# Substitutions in a nanobody modelled against AP-1 sigma-1A

The target was isoform 2 of AP-1 complex subunit sigma-1A.

Target sequence: MMRFMLLFSRQGKLRLQKWYLATSDKERKKMVRELMQVVLARKPKMCSFLEWRDLKVVYKRYASLYFCCAIEGQDNELITLELIHRYVELLDKYFGSVCELDIIFNFEKAYFILDEFLMGGDVQDTSTFPFSH

Starting nanobody, numbered sequentially: QVQLVESGGGLVQAGGSLRLSCAASGYTISDYIMGWFRQAPGKEREGVAAMFIYINDALYADSVKGRFTISRDKGKNTVYLQMDSLKPEDTATYYCAALDQRGDVSQRWQWGQGTQVTVSS

Backbone model:
């Protein structure tokens, strides 16, 4: 199960967050600060996967934004990375770019696309969950 | 009930300045992204400036960068748009908007009613 997804800038500015497990605001802010610090300290050539707390973290940078997913130990990192890539493709398709400003000024669509793609889709709609064929 | 009320619009000559205000009531802006959008007649609404209130971080559309400044006053629960070096192409209805950054409540911009800004040459 995905626990949360974050979009943040190279300067460590959180731009979008989606939480799938109930988490207090205080704990969210602490987790976000810690995870951004860990991800941003990694060199560009390092792999897109890391272990953090009791979670697996999958991330990828596109332009000025990091896309970061936290998943449970039994979840597949490679499928999660493909989900990030496809979300970026959808954002690019709807906004014409994957840049910080377009996402921020179109937050309603960015959240709507994320919900339809990852969590708001019908379990029978395999186009929303690429590994559920 | 949550409300956003814009003020400070008006008529100004090119090169002039205006300061727009957006007062929020019914909730605290601290956990929100506050934004300014504008819409000229016959055009789509476009983003002008946005601020992540908690971290005091601002971003601007390229067309206004260096001329416009978004700011906040958390004590007054208000955001501002300082508009300097105004051009006729800045003529539009300006809307204040609020979005809950937490992503587990409403994911829709809450809009004000708008204030008219007209820049004459």
């Amino acid at each position: 199960m995905m626990r949360f997804m974050l979009l943040f800038s190279r300067q460590g500015k959180l731009r979008l967050q989606k939480w799938y497990l109930a988490t207090s605001d205080k704990e969210r802010k602490k987790m976000v600060r810690e995870l951004m610090q860990v991800v941003l300290a990694r060199k560009p050539k390092m792999c897109s996967f890391l272990e953090w707390r009791d979670l697996k973290v999958v991330y990828k940078r596109y332009a000025s934004l990091y896309f970061c997913c936290a998943i449970e130990g039994q979840d597949n990192e490679l499928i999660t990375l493909e989900l990030i890539h496809r979300y970026v493709e959808l954002l690019d398709k709807y906004f014409g770019s994957v840049c910080e400003l377009d996402i921020i000024f179109n937050f309603e669509k960015a959240y709507f696309i994320l919900d339809e793609f990852l969590m708001g889709g019908d379990v029978q709609d395999t186009s929303t969950f690429p590994f559920s064929h | 009930q949550v409300q956003l009320v814009e003020s400070g619009g008006g008529l100004v000559q090119a090169g002039g300045s205006l300061r727009l205000s957006c007062a929020a009531s019914g909730y605290t802006i601290s956990d929100y992204i506050m934004g300014w959008f504008r819409q000229a007649p016959g055009k789509e609404r476009e983003g002008v400036a946005a601020m992540f209130i908690y971290i005091n971080d601002a971003l601007y559309a390229d067309s206004v960068k260096g001329r416009f400044t978004i700011s906040r006053d958390k004590g007054k629960n208000t955001v501002y748009l300082q508009m300097d070096s105004l051009k006729p192409e800045d003529t539009a209805t300006y809307y204040c908007a609020a979005l809950d950054q937490r992503g587990d409540v409403s994911q829709r911009w809450q809009w004000g009613q708008g204030t008219q800004v007209t820049v004459s040459s």

All structures were computed, so every binding effect described is a prediction rather than a measurement.

## 1. p.Tyr54Pro, p.Asp100Ser and p.Arg108Tyr

In the starting template, binder Tyr54 (CDR2) grazed target Lys29. In CDR3, Asp100 had no steady contact and Arg108 lay against target Glu108. Predicted binding was weaker than the template's. Tyr108 still met target Glu108, while Pro54 and Ser100 engaged nothing, leaving no clear cause.

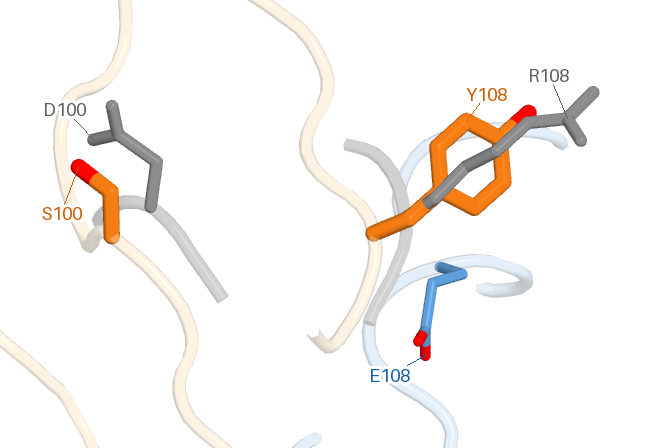
Substitutions p.Arg108Tyr and p.Asp100Ser with target Glu108; in close-ups, old side chains are gray, new ones orange and target residues blue. Throughout, dashed lines are the polar contacts of just the one model drawn; the description keeps to bonds found in a majority of the models.

## 2. p.Gln107Glu

Binder Gln107 (CDR3) rested on target Tyr111. The modelled interface after substitution was plausibly less stable. Glu107 only brushed target Phe107, Glu108 and Tyr111, suggesting that a carboxylate suited this aromatic, partly acidic helix poorly.

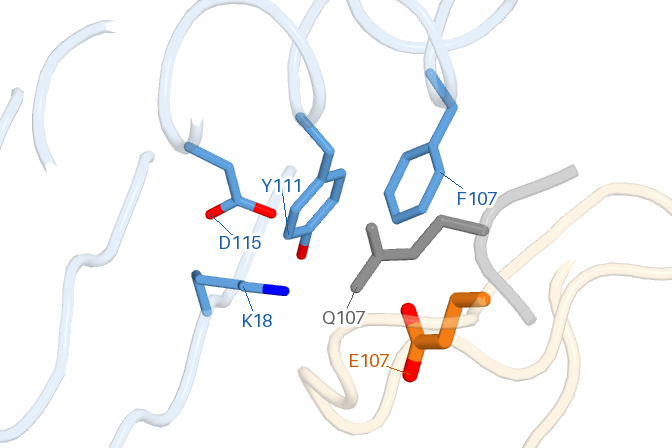
Substitution p.Gln107Glu with target Lys18, Phe107, Tyr111 and Asp115.

## 3. p.Gln107Pro and p.Arg108Tyr

These neighbouring binder residues had touched target Tyr111 and Glu108, respectively. With both replaced, recognition was predicted to improve, and the candidate became the template. Pro107 nestled against target Phe107, Glu108, Tyr111 and Phe112, with a backbone-to-backbone hydrogen bond to Glu108. Binder Tyr108 reached target Phe112 as well as Glu108. Both rings probably suited the aromatic surface, although neither substitution was tested alone.

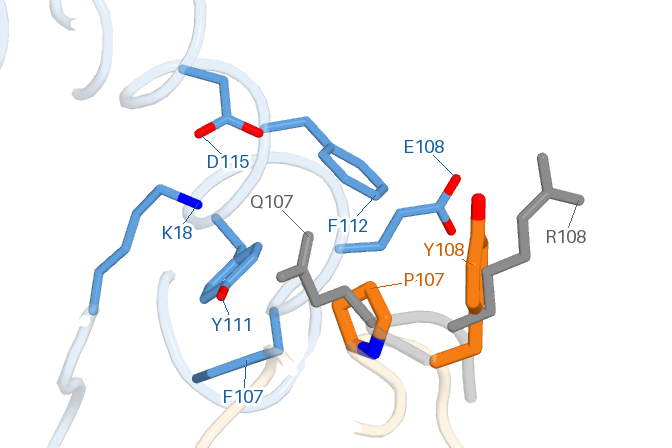
Substitutions p.Gln107Pro and p.Arg108Tyr with target Phe107, Glu108, Tyr111 and Phe112.

## 4. p.Ser30Asp, p.Ser106Glu and p.Pro107Gln

Binder Ser30 (CDR1) and Ser106 (CDR3) lacked steady contacts, whereas Pro107 sat on the aromatic patch. The combination hurt predicted binding. Neither new acid found a partner, Gln107 merely grazed target Glu108, and binder Tyr108 left target Phe112. Losing the proline's packing seemed the likeliest cause.

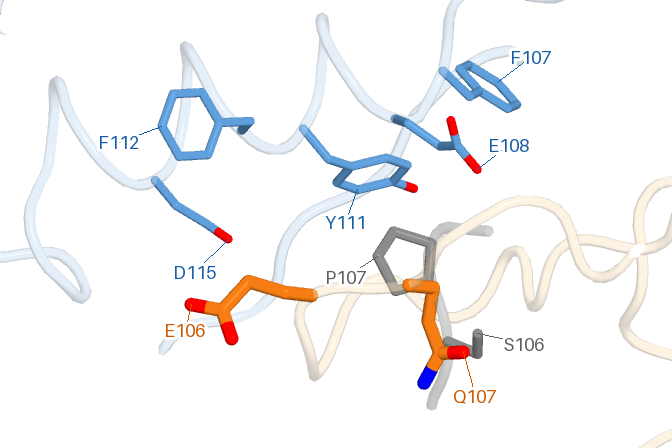
Substitutions p.Pro107Gln and p.Ser106Glu with target Phe107, Glu108, Tyr111, Phe112 and Asp115.

## 5. p.Leu99Ser, p.Pro107Trp and p.Tyr108Arg

In CDR3, Leu99 touched target Phe107, while Pro107 and Tyr108 covered the patch extending to target Phe112. Against the template, computed binding was weaker. Ser99 still met target Phe107, but Trp107 retained only target Tyr111, and Arg108 only target Glu108. A larger ring apparently could not reproduce proline's fit, though the other substitutions may have contributed.

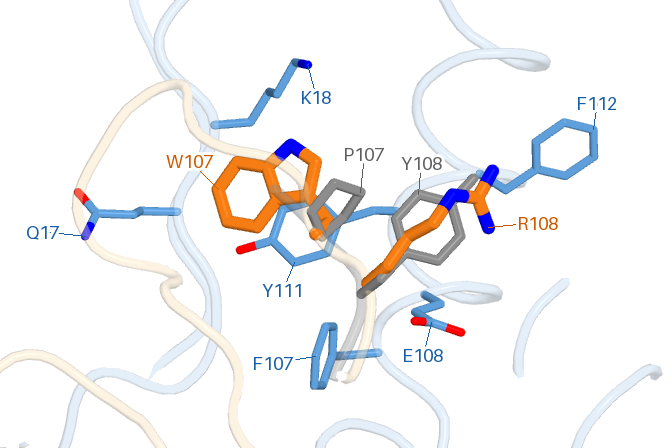
Substitutions p.Pro107Trp and p.Tyr108Arg with target Phe107, Glu108, Tyr111 and Phe112.

## 6. p.Pro107Ile and p.Trp109Tyr

Alongside Pro107 on the aromatic patch, binder Trp109 (CDR3) leaned on target Ile104 and hydrogen-bonded to its backbone. The resulting interface was predicted to be far less stable. Ile107 made no lasting contact, while Tyr109 bonded to the backbone of target Phe105 and Phe107 and touched Glu108. Hydrophobicity at binder position 107 seemed insufficient, although the tryptophan's removal could also have mattered.

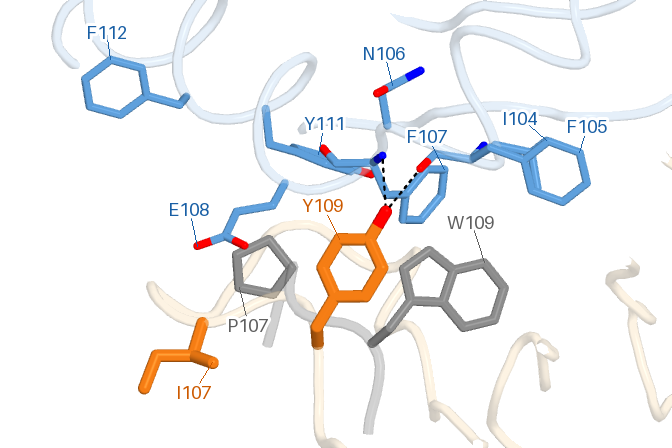
Substitutions p.Trp109Tyr and p.Pro107Ile with target Ile104, Phe105, Phe107, Glu108 and Tyr111.

## 7. p.Ile55Phe and p.Leu59Val

In CDR2, Ile55 contacted target Lys13, and Leu59 spanned target Arg15 and Glu100. Modelled recognition deteriorated on replacing them. Phe55 had no steady partner, and the shorter Val59 shifted to target Leu101 and Ile104. Binder Pro107 also lost its backbone bond, so the cost may have extended into CDR3.

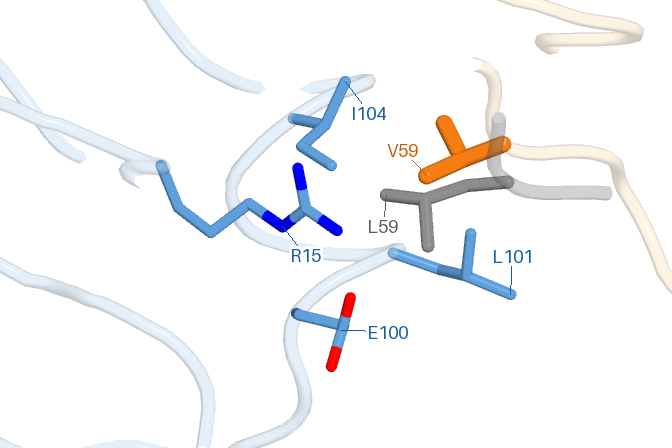
Substitution p.Leu59Val with target Arg15, Glu100, Leu101 and Ile104.

## 8. p.Phe52Asp and p.Tyr54Lys

Binder Phe52 (CDR2) lay across target Arg15 and Ile104, and Tyr54 against target Lys29. The pair of substitutions left predicted binding about the same, and the template was retained. Neither charged replacement held a contact. The aromatic packing may have been dispensable, but the contacts did not explain this tolerance.

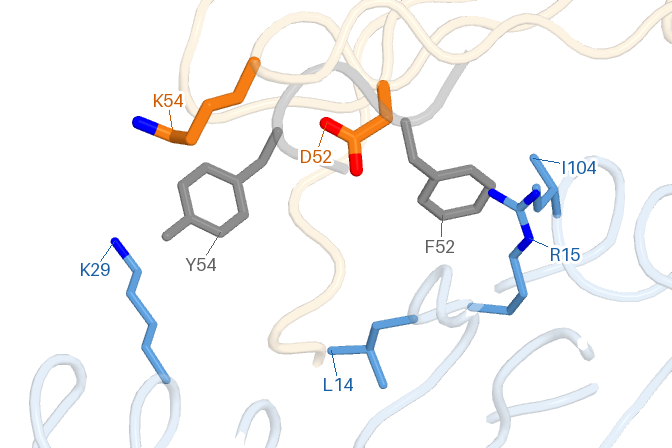
Substitutions p.Phe52Asp and p.Tyr54Lys with target Leu14, Arg15, Lys29 and Ile104.

## 9. p.Ile55Gln

Binder Ile55 touched only Lys13, in a target loop. Predicted binding was stronger than the template's, and the substitution was carried forward. Gln55 kept that contact, extended to target Leu14 and hydrogen-bonded to its backbone. A flexible amide probably suited this loop because it could bond where isoleucine and phenylalanine side chains could not.

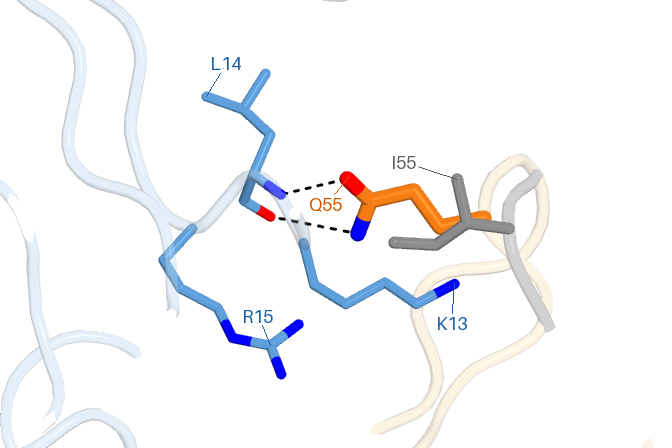
Substitution p.Ile55Gln with target Lys13, Leu14 and Arg15.

## 10. p.Asp57Tyr and p.Gln101Leu

Binder Asp57 (CDR2) touched target Lys13 and formed a salt bridge with Arg15; binder Gln101 (CDR3) skimmed target Leu14 and Gln17. The computed interface became far less stable. Tyr57 kept only target Lys13, Leu101 met target Arg15 and Phe107, and binder Gln55 lost its backbone hydrogen bond. The added nonpolar packing apparently failed to replace the polar interactions.

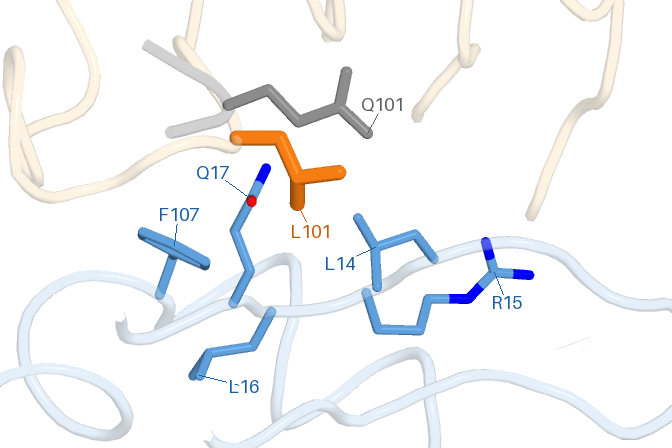
Substitution p.Gln101Leu with target Leu14, Arg15, Gln17 and Phe107.

## 11. p.Ile53Gly, p.Leu99Ile and p.Ser106Glu

Binder Ile53 (CDR2) and Ser106 had no stable partners, and Leu99 rested on target Phe107. Recognition was predicted to improve, and all three substitutions entered the template. Ile99 reached target Glu108 as well as Phe107, and binder Tyr54 gained packing and a hydrogen bond to the backbone of target Leu14. Gly53 touched nothing but may have let CDR2 resettle. The gain came despite Glu106 approaching the like-charged target Asp115 and Pro107 losing its backbone bond; no single substitution could be credited.

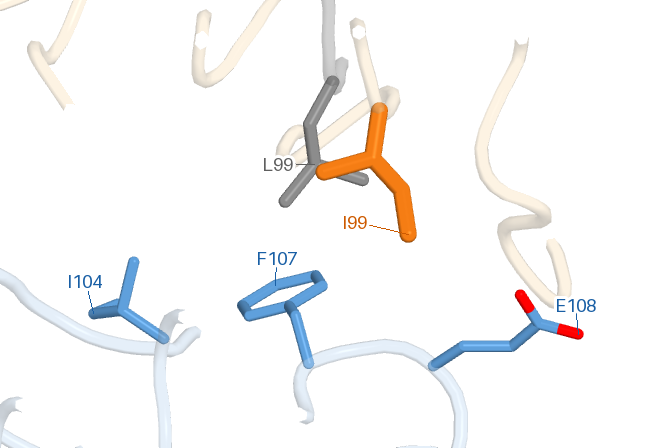
Substitution p.Leu99Ile with target Ile104, Phe107 and Glu108.

## 12. p.Leu59Arg, p.Asp100Gln and p.Gly103Ile

Binder Leu59 contacted target Arg15, Glu100 and Ile104. In CDR3, Asp100 grazed target Phe107, and the Gly103 backbone bonded to target Trp19 and Tyr111. These substitutions greatly hurt predicted binding. Arg59 formed a salt bridge with target Glu100 but approached the positive Arg15, while Gln100 changed little. Ile103 pressed against target Gln17, Trp19 and Arg28 without glycine's hydrogen bonds. Repulsion and crowding were both plausible causes.

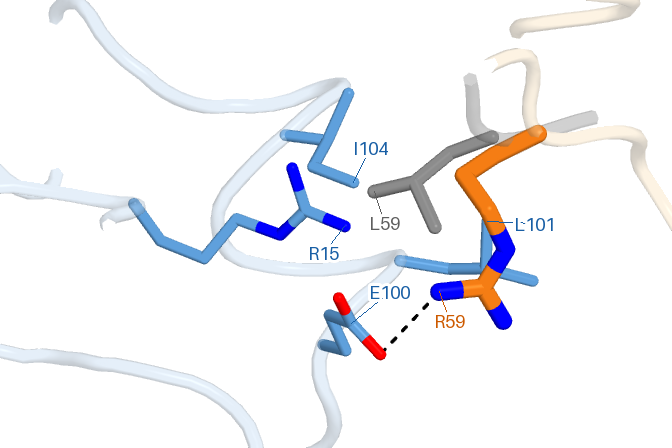
Substitution p.Leu59Arg with target Arg15, Glu100, Leu101 and Ile104.

## 13. p.Gly53Met

Binder Gly53 had no steady target contact. Predicted binding was roughly equivalent to that of the template, which was kept. Met53 also engaged nothing, and binder Tyr54 moved from target Leu14 to Lys29. Glycine's flexibility therefore seemed inessential here.

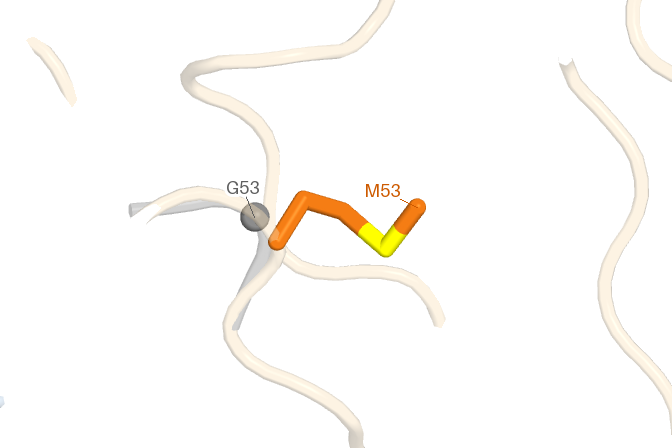
Substitution p.Gly53Met, with no target residue close enough to draw.

## 14. p.Asp31Gly

Binder Asp31 (CDR1) lay near the like-charged target Asp25. The modelled interface was about as stable as before, and the substitution was not adopted. Gly31 removed that pairing without adding contacts. Any relief may have been offset by forfeiting the salt bridge with target Lys29 that aspartate formed in some candidates.

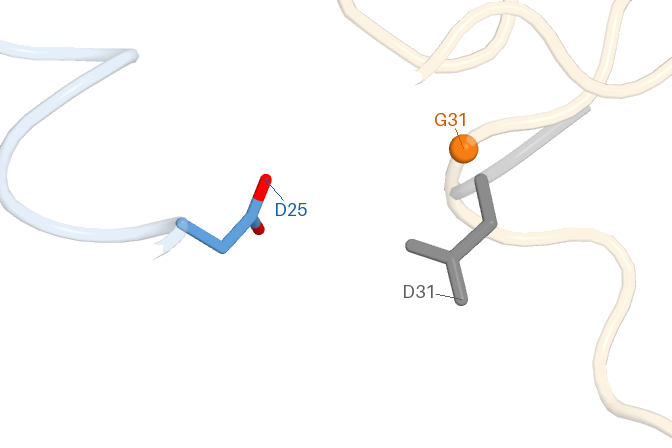
Substitution p.Asp31Gly with target Asp25.

## 15. p.Ile99Val and p.Arg102Gln

Binder Ile99 touched target Phe107 and Glu108, and the backbone of Arg102 (CDR3) bonded to target Arg28. Predicted recognition deteriorated sharply. Val99 retained only target Phe107, while Gln102 hydrogen-bonded to target Asp25, Arg28 and Tyr111. Binder Ile33 and Leu59 both left target Ile104. Reduced packing or the lost positive charge may have outweighed the new bonds.

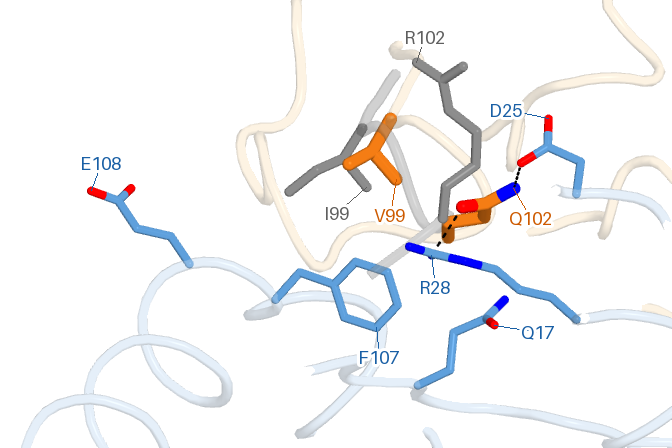
Substitutions p.Arg102Gln and p.Ile99Val with target Asp25, Arg28, Phe107 and Glu108.

## Final design and target preferences

Candidate 11 was best overall, with a confidently modelled interface and far better predicted binding than the start. It carried p.Ile53Gly, p.Ile55Gln, p.Leu99Ile, p.Ser106Glu, p.Gln107Pro and p.Arg108Tyr.

Final sequence: QVQLVESGGGLVQAGGSLRLSCAASGYTISDYIMGWFRQAPGKEREGVAAMFGYQNDALYADSVKGRFTISRDKGKNTVYLQMDSLKPEDTATYYCAAIDQRGDVEPYWQWGQGTQVTVSS

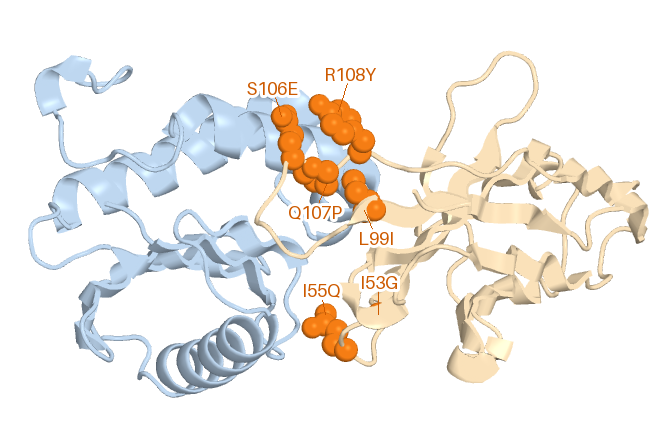
The final complex, with the target pale blue, the binder pale orange and side chains differing from the start as orange spheres.

The predictions favored nonpolar coverage of the target's helical surface from Ile104 to Tyr111, supplied by binder Ile33, Phe37, Leu59, Ile99, Pro107, Tyr108 and Trp109. Proline at binder position 107 was the most consistent preference, as every candidate replacing it fared worse.

Along target Lys13 to Trp19, they favored polar partners: an amide at binder position 55 for the Leu14 backbone, an acid at 57 for Arg15, glutamine at 101 for Gln17, and glycine at 103 for backbone pairing with Trp19. Binder Arg102 and Asp104 engaged target Arg28. Binder positions 31 and 53 tolerated the changes tried, as did 52 and 54 together.

The predictions disfavored glutamate at binder position 107. On the less certain evidence of combined substitutions, they also argued against aromatics at 55 or 57, arginine or valine at 59, bulk at 103, and shortening Ile99 while neutralizing Arg102.